The target is bacterial holo-[acyl-carrier-protein] synthase, which attaches the phosphopantetheine arm to acyl carrier protein. Its site spans helices and strands, with hydrophobic side chains lying among charged ones.

Target sequence: MIKGIGIDIVRIARMEQAIARWGTPFLTRIFHPEEIAYSQRQARPGQHFSARFAAKEALLKSLQTGIGSGIAWREIVVRTAPNGAPRLDLQGKARCIAEARGVRQIYLSLSHDQDYAIAQVILEGENR

Starting nanobody: QVQLQESGGGLVQAGGSLRLSCAASRSISSRYDTNWYRQPPGMQRELVATIFPSDMTMYADSVKGRFTISRDRARNTVYLQMNSLKPEDTGVYYCNAETMYYDPNDELQYWGQGTQVTVSS

The two are predicted to dock like this:
């Protein structure tokens, strides 16, 4: 059973500006260390940061909640499987909320062009 | 189609305090960062503080510990509390809202008209 759907679109240039304006304190408040390390290794780090931010927003939309529910950005982690496929790993409060909703599986798809990054999240749970 | 209106500026002696307000004509706090910029006499605008939709805040080094950005969501208003003011804090203070998100129905950013802050020695 589909428990929720979320999608978000992020402007890469604006993410790059925020990173340039605020630096490491901004990155560490939003991104898990693994996400930072992965993104900084890429040819265009801003694309990868934007996609990860979009994924976090899409996950929150799929749960019909926001950061104001006590979830920290860093709790919604985009990991990369060995085959390159992105996945969401929920920690802390984000995990608790998803489990309370009966979420059993989280699907993530990422895409981007030169200007925008997009993420879609689908939540699947038990048939009840 | 969003108007930002600053208020609370004025003349104050060094060491004094002022509280600036930025009232938005509708709620934008869920999707927009709200920024305070200042433009010192004869200089370019510089970013002073930001409050993000999540209530996360960031400050320029020159104002850390002296300025506090906060918000009242019910009144669509963002505040800048400025303490221990110095002559170098003199300038026109502008409220600005920017979004990291794409939405074809909204502008990418909005600016207020500015409010003068003058700190005398």
């Amino acid at each position: 059973m589909i428990k929720g759907i979320g999608i978000d679109i992020v402007r890469i240039a604006r993410m790059e500006q925020a990173i340039a304006r605020w630096g490491t304190p901004f990155l560490t408040r939003i991104f898990h260390p693994e996400e930072i390390a992965y993104s900084q290794r890429q040819a265009r780090p801003g694309q990868h940061f934007s996609a990860r931010f979009a994924a976090k927003e899409a996950l929150l939309k799929s749960l019909q909640t926001g950061i104001g529910s006590g979830i920290a950005w860093r709790e919604i982690v985009v990991r990369t499987a060995p085959n390159g496929a992105p996945r969401l790993d929920l920690q802390g409060k984000a995990r608790c909320i998803a489990e309370a909703r009966g979420v059993r599986q989280i699907y993530l798809s990422l895409s981007h062009d030169q200007d925008y990054a997009i993420a879609q999240v689908i939540l699947e749970g038990e048939n009840r | 189609q969003v108007q930002l209106q600053e208020s609370g500026g004025g003349l104050v002696q060094a060491g004094g305090s002022l509280r600036l307000s930025c009232a938005a004509s509708r709620s934008i706090s869920s999707r927009y960062d709200t920024n305070w910029y200042r433009q010192p006499p004869g200089m370019q605008r510089e970013l002073v503080a930001t409050i993000f939709p999540s209530d996360m805040t960031m400050y320029a080094d020159s104002v850390k510990g002296r300025f506090t950005i906060s918000r009242d969501r019910a009144r669509n208003t963002v505040y800048l509390q400025m303490n221990s003011l110095k002559p170098e804090d003199t300038g026109v203070y502008y409220c600005n809202a920017e979004t990291m998100y794409y939405d074809p129905n909204d502008e990418l950013q909005y600016w207020g008209q500015g409010t003068q802050v003058t700190v005398s020695s």

Numbering is sequential along each chain, without an antibody scheme. All structures and binding effects here are computed, and none is measured. Each variant is compared with the parent, the best design so far, which stays in place unless a variant is carried forward. Substituted residues belong to the binder, and their contact partners to the target.

## Variant 1: D33N

Asp33 in CDR1 forms a salt bridge with target Arg14. With D33N, predicted binding is weaker. Asn33 finds no steady partner, and binder Glu98 stops packing against Arg14. The amide is similar in size but neutral, so charge probably matters here.

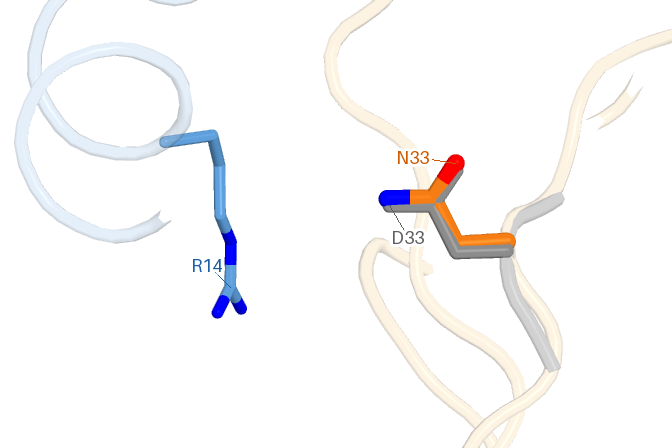
D33N beside Arg14, with the old side chain gray, the new one orange and target residues blue. In every panel, a dashed line is a polar contact in that particular model; the text goes by what most predictions agree on, which may be fewer bonds.

## Variant 2: T50Y, M56D, E98Q, Y101Q

In CDR2, Thr50 touches target Trp22, and Met56 lies against Phe26, Arg29 and Ile30. In CDR3, Glu98 pairs with Arg14 and Arg21, while Tyr101 contacts Asp8 and Phe53 and hydrogen-bonds to Glu57. Predicted binding is far weaker, and no reliable complex emerges. Packing and charge change together, so no single cause can be identified.

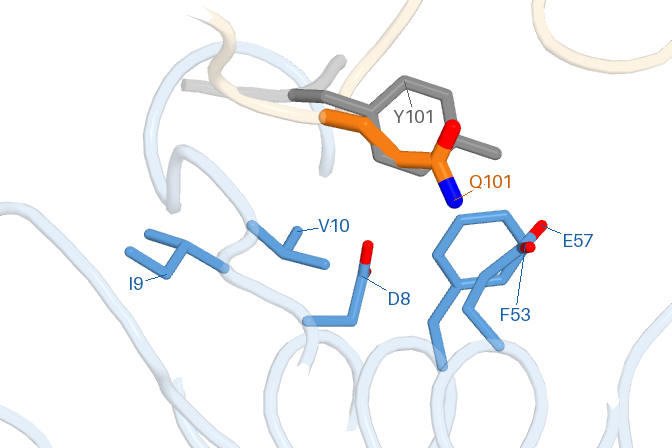
Y101Q with target Asp8, Phe53 and Glu57.

## Variant 3: F52P, Y59S

Phe52 rests on target Phe26, while its CDR2 neighbor Tyr59 only grazes Trp22. The pair gives much weaker predicted binding and an uncertain placement. Proline removes an aromatic ring and restricts the backbone, either of which could matter, as could Y59S.

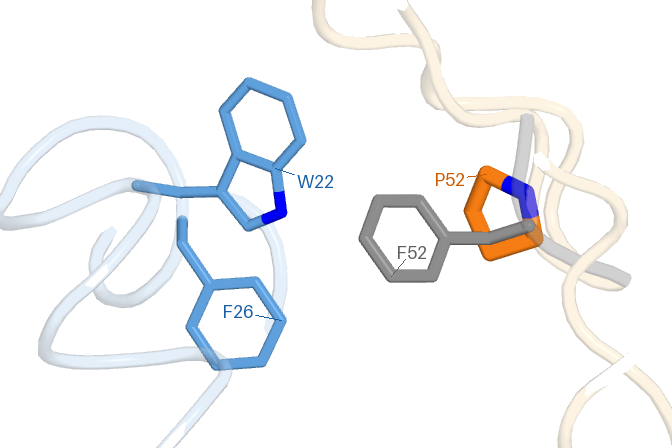
F52P with target Trp22 and Phe26.

## Variant 4: F52N, Y59D, Y102H, L108Q

The same two CDR2 positions change, along with CDR3 Tyr102, which lies against target Ile9 and Tyr116, and Leu108, which touches Arg11. Predicted binding is far weaker, without a dependable pose. All four replacements are more polar, which plausibly costs hydrophobic packing.

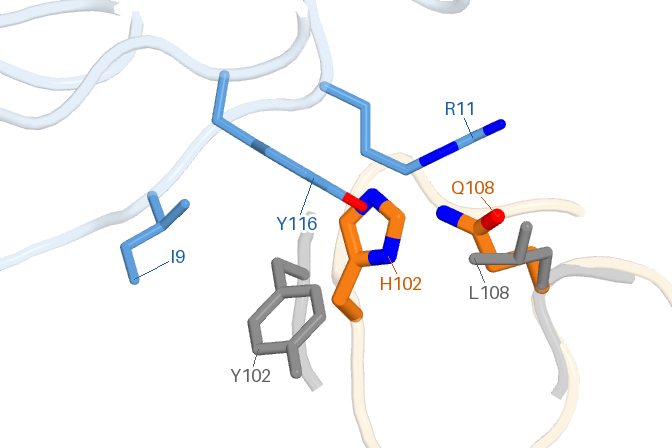
Y102H and L108Q laid onto the parent's pose, near target Ile9, Arg11 and Tyr116.

## Variant 5: M58F

Met58 in CDR2 sits against target Trp22, Pro25 and Phe26. Phenylalanine makes predicted binding stronger, and M58F is carried forward. Phe58 keeps all three partners, while binder Phe52 gains Trp22 and binder Met100 gains Val10. A rigid ring probably fits this aromatic patch better than a flexible chain.

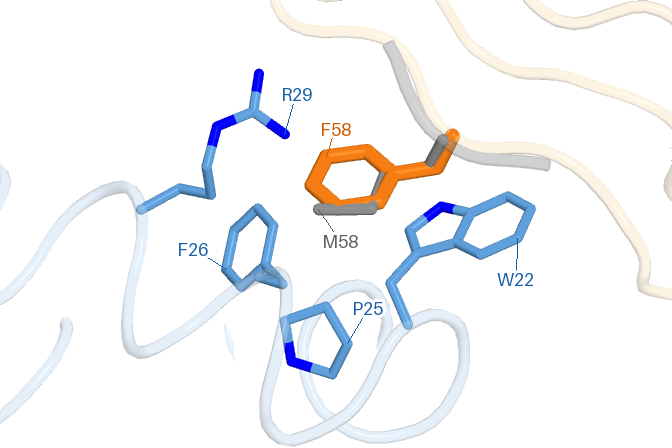
M58F among target Trp22, Pro25, Phe26 and Arg29.

## Variant 6: M100F, Y102S

In CDR3, Met100 nestles among target Val10, Arg14, Met15 and Phe53, with a backbone hydrogen bond to Arg11. Tyr102 bonds backbone to backbone with Ile9 and packs against Ile9 and Tyr116. Predicted binding turns out much weaker. Phe100 retains methionine's contacts, but Ser102 keeps only Tyr116. Losing Ile9 may contribute, though a poor phenylalanine fit remains possible.

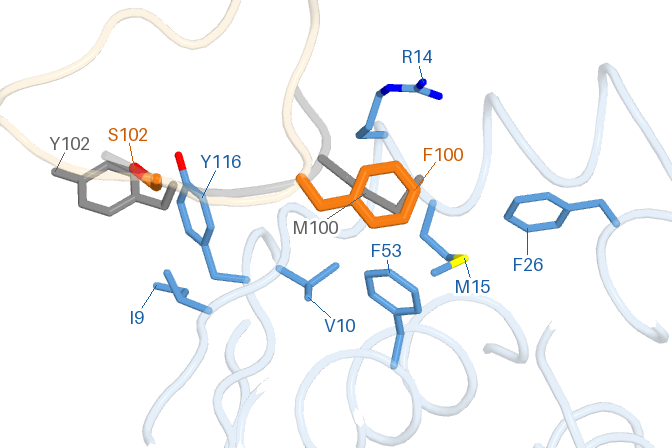
M100F and Y102S with target Ile9, Val10, Met15, Phe53 and Tyr116.

## Variant 7: F58S, Y102I

Phe58 covers target Trp22, Pro25 and Phe26, and Tyr102 meets Ile9 and Tyr116. The result is far weaker predicted binding, with no trustworthy structure. Removing a ring from each loop probably loosens both patches.

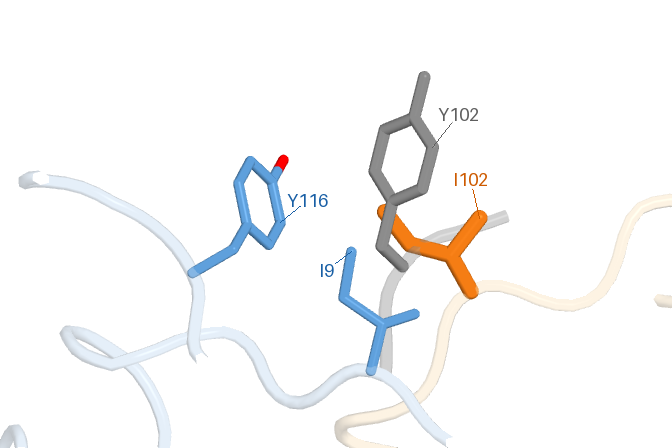
Y102I near target Ile9 and Tyr116.

## Variant 8: F58M, T99N, M100F, Y102V

Phe58, on the target's Trp22 patch, reverts to methionine. The other substitutions fall where Thr99 and Met100 hydrogen-bond to Arg11 and Tyr102 to Ile9. Predicted binding is weaker. Met58 keeps its partners and Asn99 its backbone bond, but Phe100 retains only Arg14 and Phe53, and Val102 only Tyr116. Binder Phe52 also loses Trp22. CDR3 appears less firmly seated along the target strand.

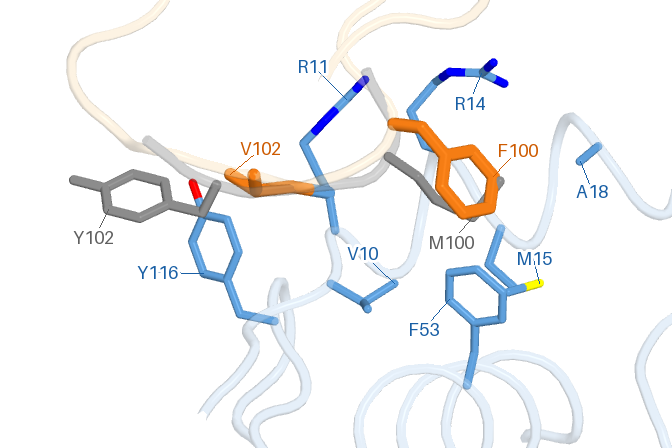
M100F and Y102V with target Arg11, Arg14, Phe53 and Tyr116.

## Variant 9: Y32W, D33E, E98D, L108Y

Tyr32 in CDR1 has no steady partner. Asp33 pairs with target Arg14, Glu98 pairs with Arg14 and Arg21, and Leu108 touches Arg11. Together the substitutions give stronger predicted binding, and all four enter the parent.

Trp32 also lacks a steady contact, and Glu33 preserves the Arg14 salt bridge. Asp98 now bridges Arg11 and Arg14, while Tyr108 packs against Arg11 and hydrogen-bonds to Tyr116. Repositioned acids and an added polar contact may suit these arginines and their surroundings, but no substitution is isolated.

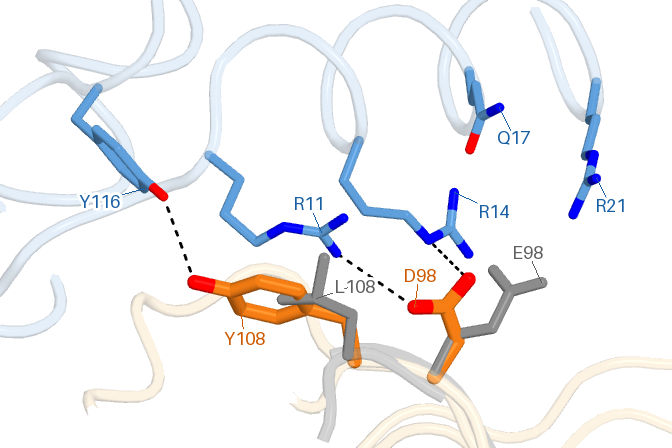
E98D and L108Y with target Arg11, Arg14, Arg21 and Tyr116.

## Variant 10: M100W, Y108W

Met100 lies among target Arg14, Met15 and Phe53, and Tyr108 contacts Arg11 and Tyr116. With two tryptophans, predicted binding is much weaker and the pose is unresolved. An indole may be too bulky at 100, and position 108 loses its hydroxyl.

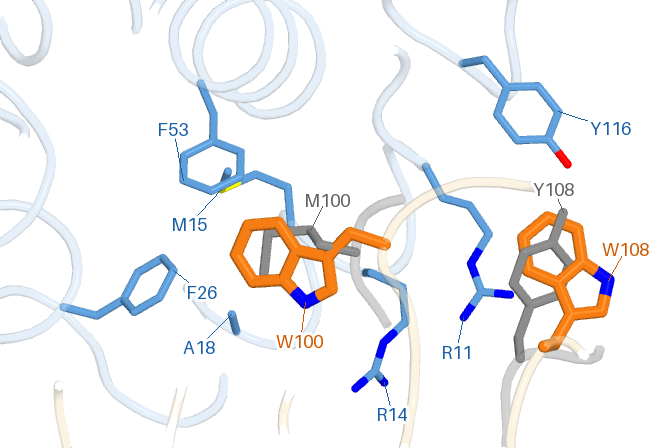
M100W and Y108W with target Arg11, Met15, Phe53 and Tyr116.

## Variant 11: S54M, M56D

In CDR2, Ser54 touches target Ile67 and Trp73, and Met56 touches Arg29 and Ile30. Predicted binding is weaker by a wide margin. Met54 keeps serine's partners. Asp56 gains a salt bridge with Arg29 and a hydrogen bond to Trp73 but loses Ile30, while binder Phe52 loses Trp22. The new polar bonds may not repay stripping water from a carboxylate in hydrophobic surroundings, although S54M could share the cost.

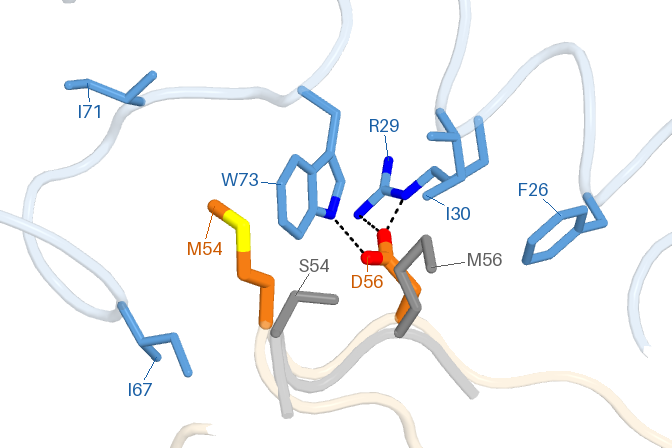
S54M and M56D with target Arg29, Ile30, Ile67 and Trp73.

## Variant 12: P53A, F58L, D106E, Y108P

Pro53 in CDR2 and Asp106 in CDR3 make no steady contacts. Phe58 covers target Trp22, Pro25 and Phe26, and Tyr108 meets Arg11 and Tyr116. This combination leaves predicted binding far weaker. Ala53 and Glu106 find no partners, Leu58 loses Pro25, and Pro108 scarcely reaches Arg11. Binder Met56 also loses Ile30. Reduced packing at 58 and 108 is a likely explanation.

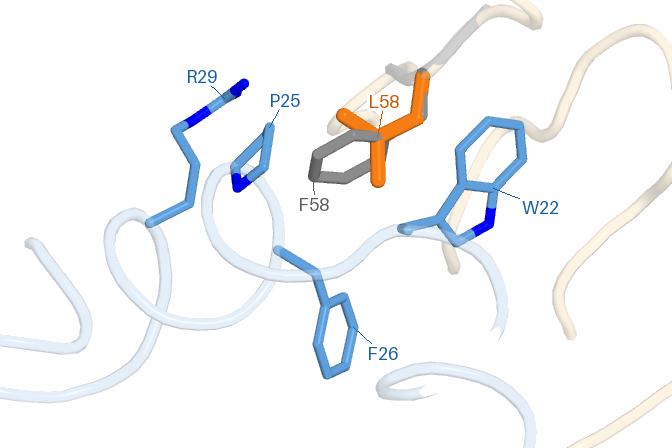
F58L with target Trp22, Pro25, Phe26 and Arg29.

## Variant 13: F58M, T99S, M100F, Y102F

Phe58 lies on target Trp22, Pro25 and Phe26, while Thr99, Met100 and Tyr102 run along Arg11 and Ile9. Much weaker predicted binding follows. All four positions keep their contacts, and Phe100 even adds Ala18 and Phe26, although binder Phe52 loses Trp22. The contacts do not explain so large a drop.

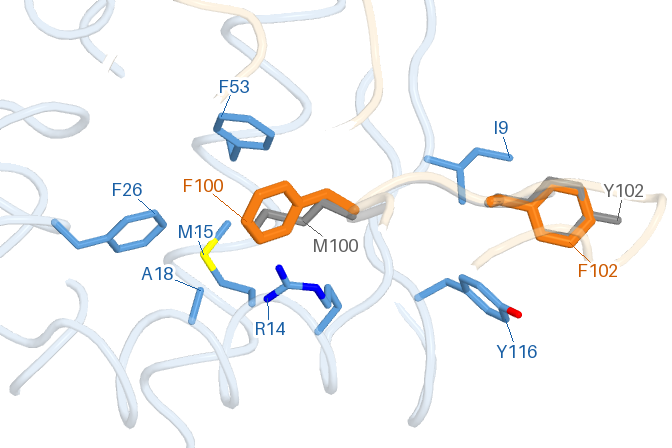
M100F and Y102F with target Ile9, Ala18, Phe26, Phe53 and Tyr116.

## Variant 14: F52G

Phe52 packs against target Trp22 and Phe26. Glycine alone makes predicted binding far weaker, and the nanobody has no reliable placement. Together with the proline and asparagine variants, this suggests that the ring anchors CDR2, though glycine may also loosen the backbone.

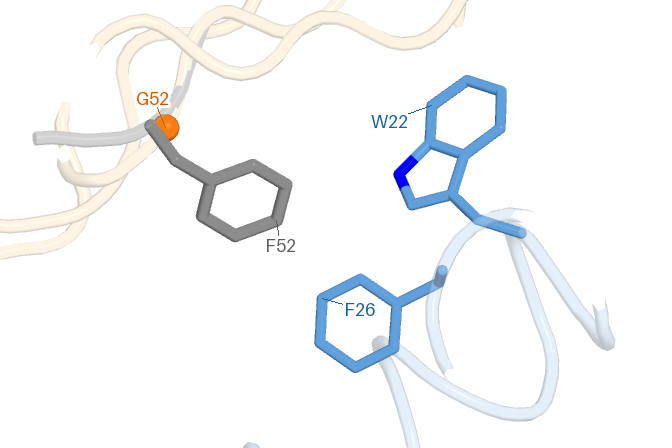
F52G laid onto the parent's pose, beside target Trp22 and Phe26.

## Variant 15: M100K

Met100 hydrogen-bonds to the backbone of target Arg11 and packs among Arg14, Met15 and Phe53. For lysine, predicted binding is much weaker, with no convincing complex. Its shape resembles methionine's, but it would probably bury a positive charge in a hydrophobic pocket edged by arginines.

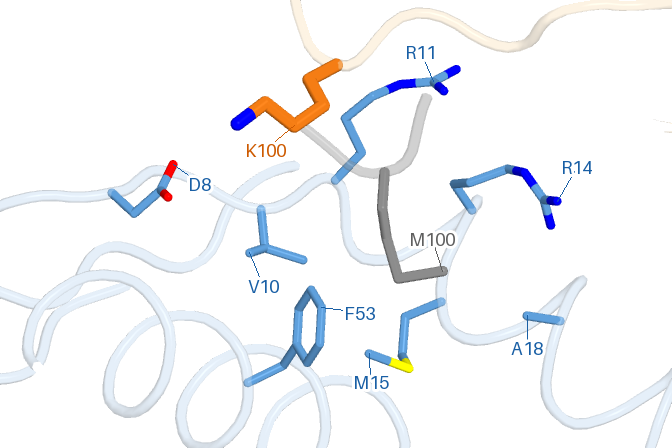
M100K laid onto the parent's pose, near target Arg11, Arg14, Met15 and Phe53.

## Variant 16: P53A, Q109D

Neither Pro53 in CDR2 nor Gln109 in CDR3 steadily touches the target. Predicted binding is stronger, and both substitutions are kept. The new residues also lack direct contacts. Elsewhere, binder Arg31 gains a salt bridge with target Glu57, Thr50 a hydrogen bond to Trp22, and Phe52 a contact with Ala18, while Tyr101 loses Asp8. The effect is probably indirect, through loop shape or overall charge. P53A also appeared in variant 12, so it cannot be credited alone.

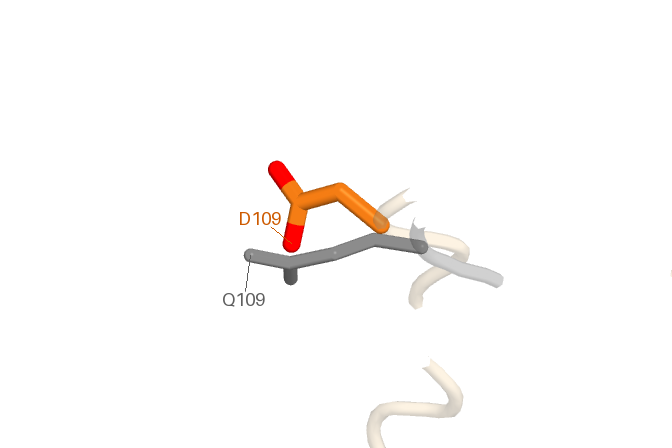
Q109D, with no target residue close enough to be drawn.

## The resulting design

Variant 16 is the best overall, carrying Y32W, D33E, P53A, M58F, E98D, L108Y and Q109D. Its predicted binding is far stronger than the starting nanobody's, and its interface is modelled with confidence.

Final sequence: QVQLQESGGGLVQAGGSLRLSCAASRSISSRWETNWYRQPPGMQRELVATIFASDMTFYADSVKGRFTISRDRARNTVYLQMNSLKPEDTGVYYCNADTMYYDPNDEYDYWGQGTQVTVSS

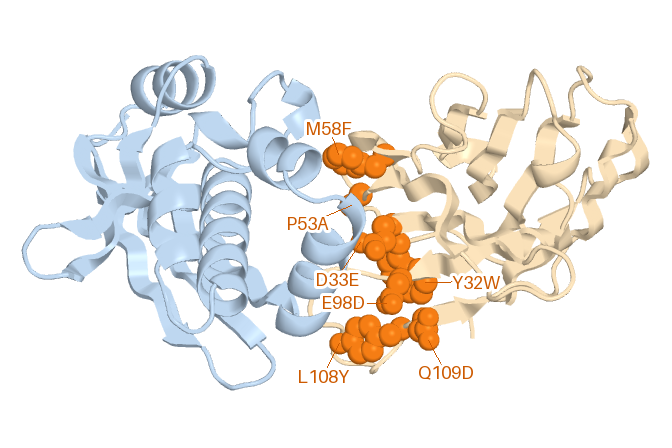
The whole complex, with the target pale blue, the binder pale orange and side chains that differ from the start as orange spheres.

## What this target wants

The predictions favor aromatic rings at binder positions 52 and 58, against target Trp22 and Phe26. Binder Leu47, Thr50 and Met56 extend this packing from Arg21 to Ile30.

In CDR3, they favor backbone hydrogen bonds from binder positions 99, 100 and 102 to target Arg11 and Ile9. The preferred side chains are a flexible, uncharged methionine at 100, against Met15 and Phe53, and tyrosines at 101, 102 and 108, against Glu57, Tyr116 and Arg11 respectively. The evidence for these tyrosines comes from combined substitutions.

They also favor complementary charge: acids at binder positions 33 and 98 face target Arg14, with 98 also reaching Arg11, while binder Arg31 meets Asp8 and Glu57.

The clearest changes to avoid are neutralizing position 33, removing the ring at 52 and placing lysine at 100. Every variant with an aromatic residue at 100, aspartate at 56 or a replacement for Phe58 or Tyr102 also has weaker predicted binding, though always alongside other substitutions.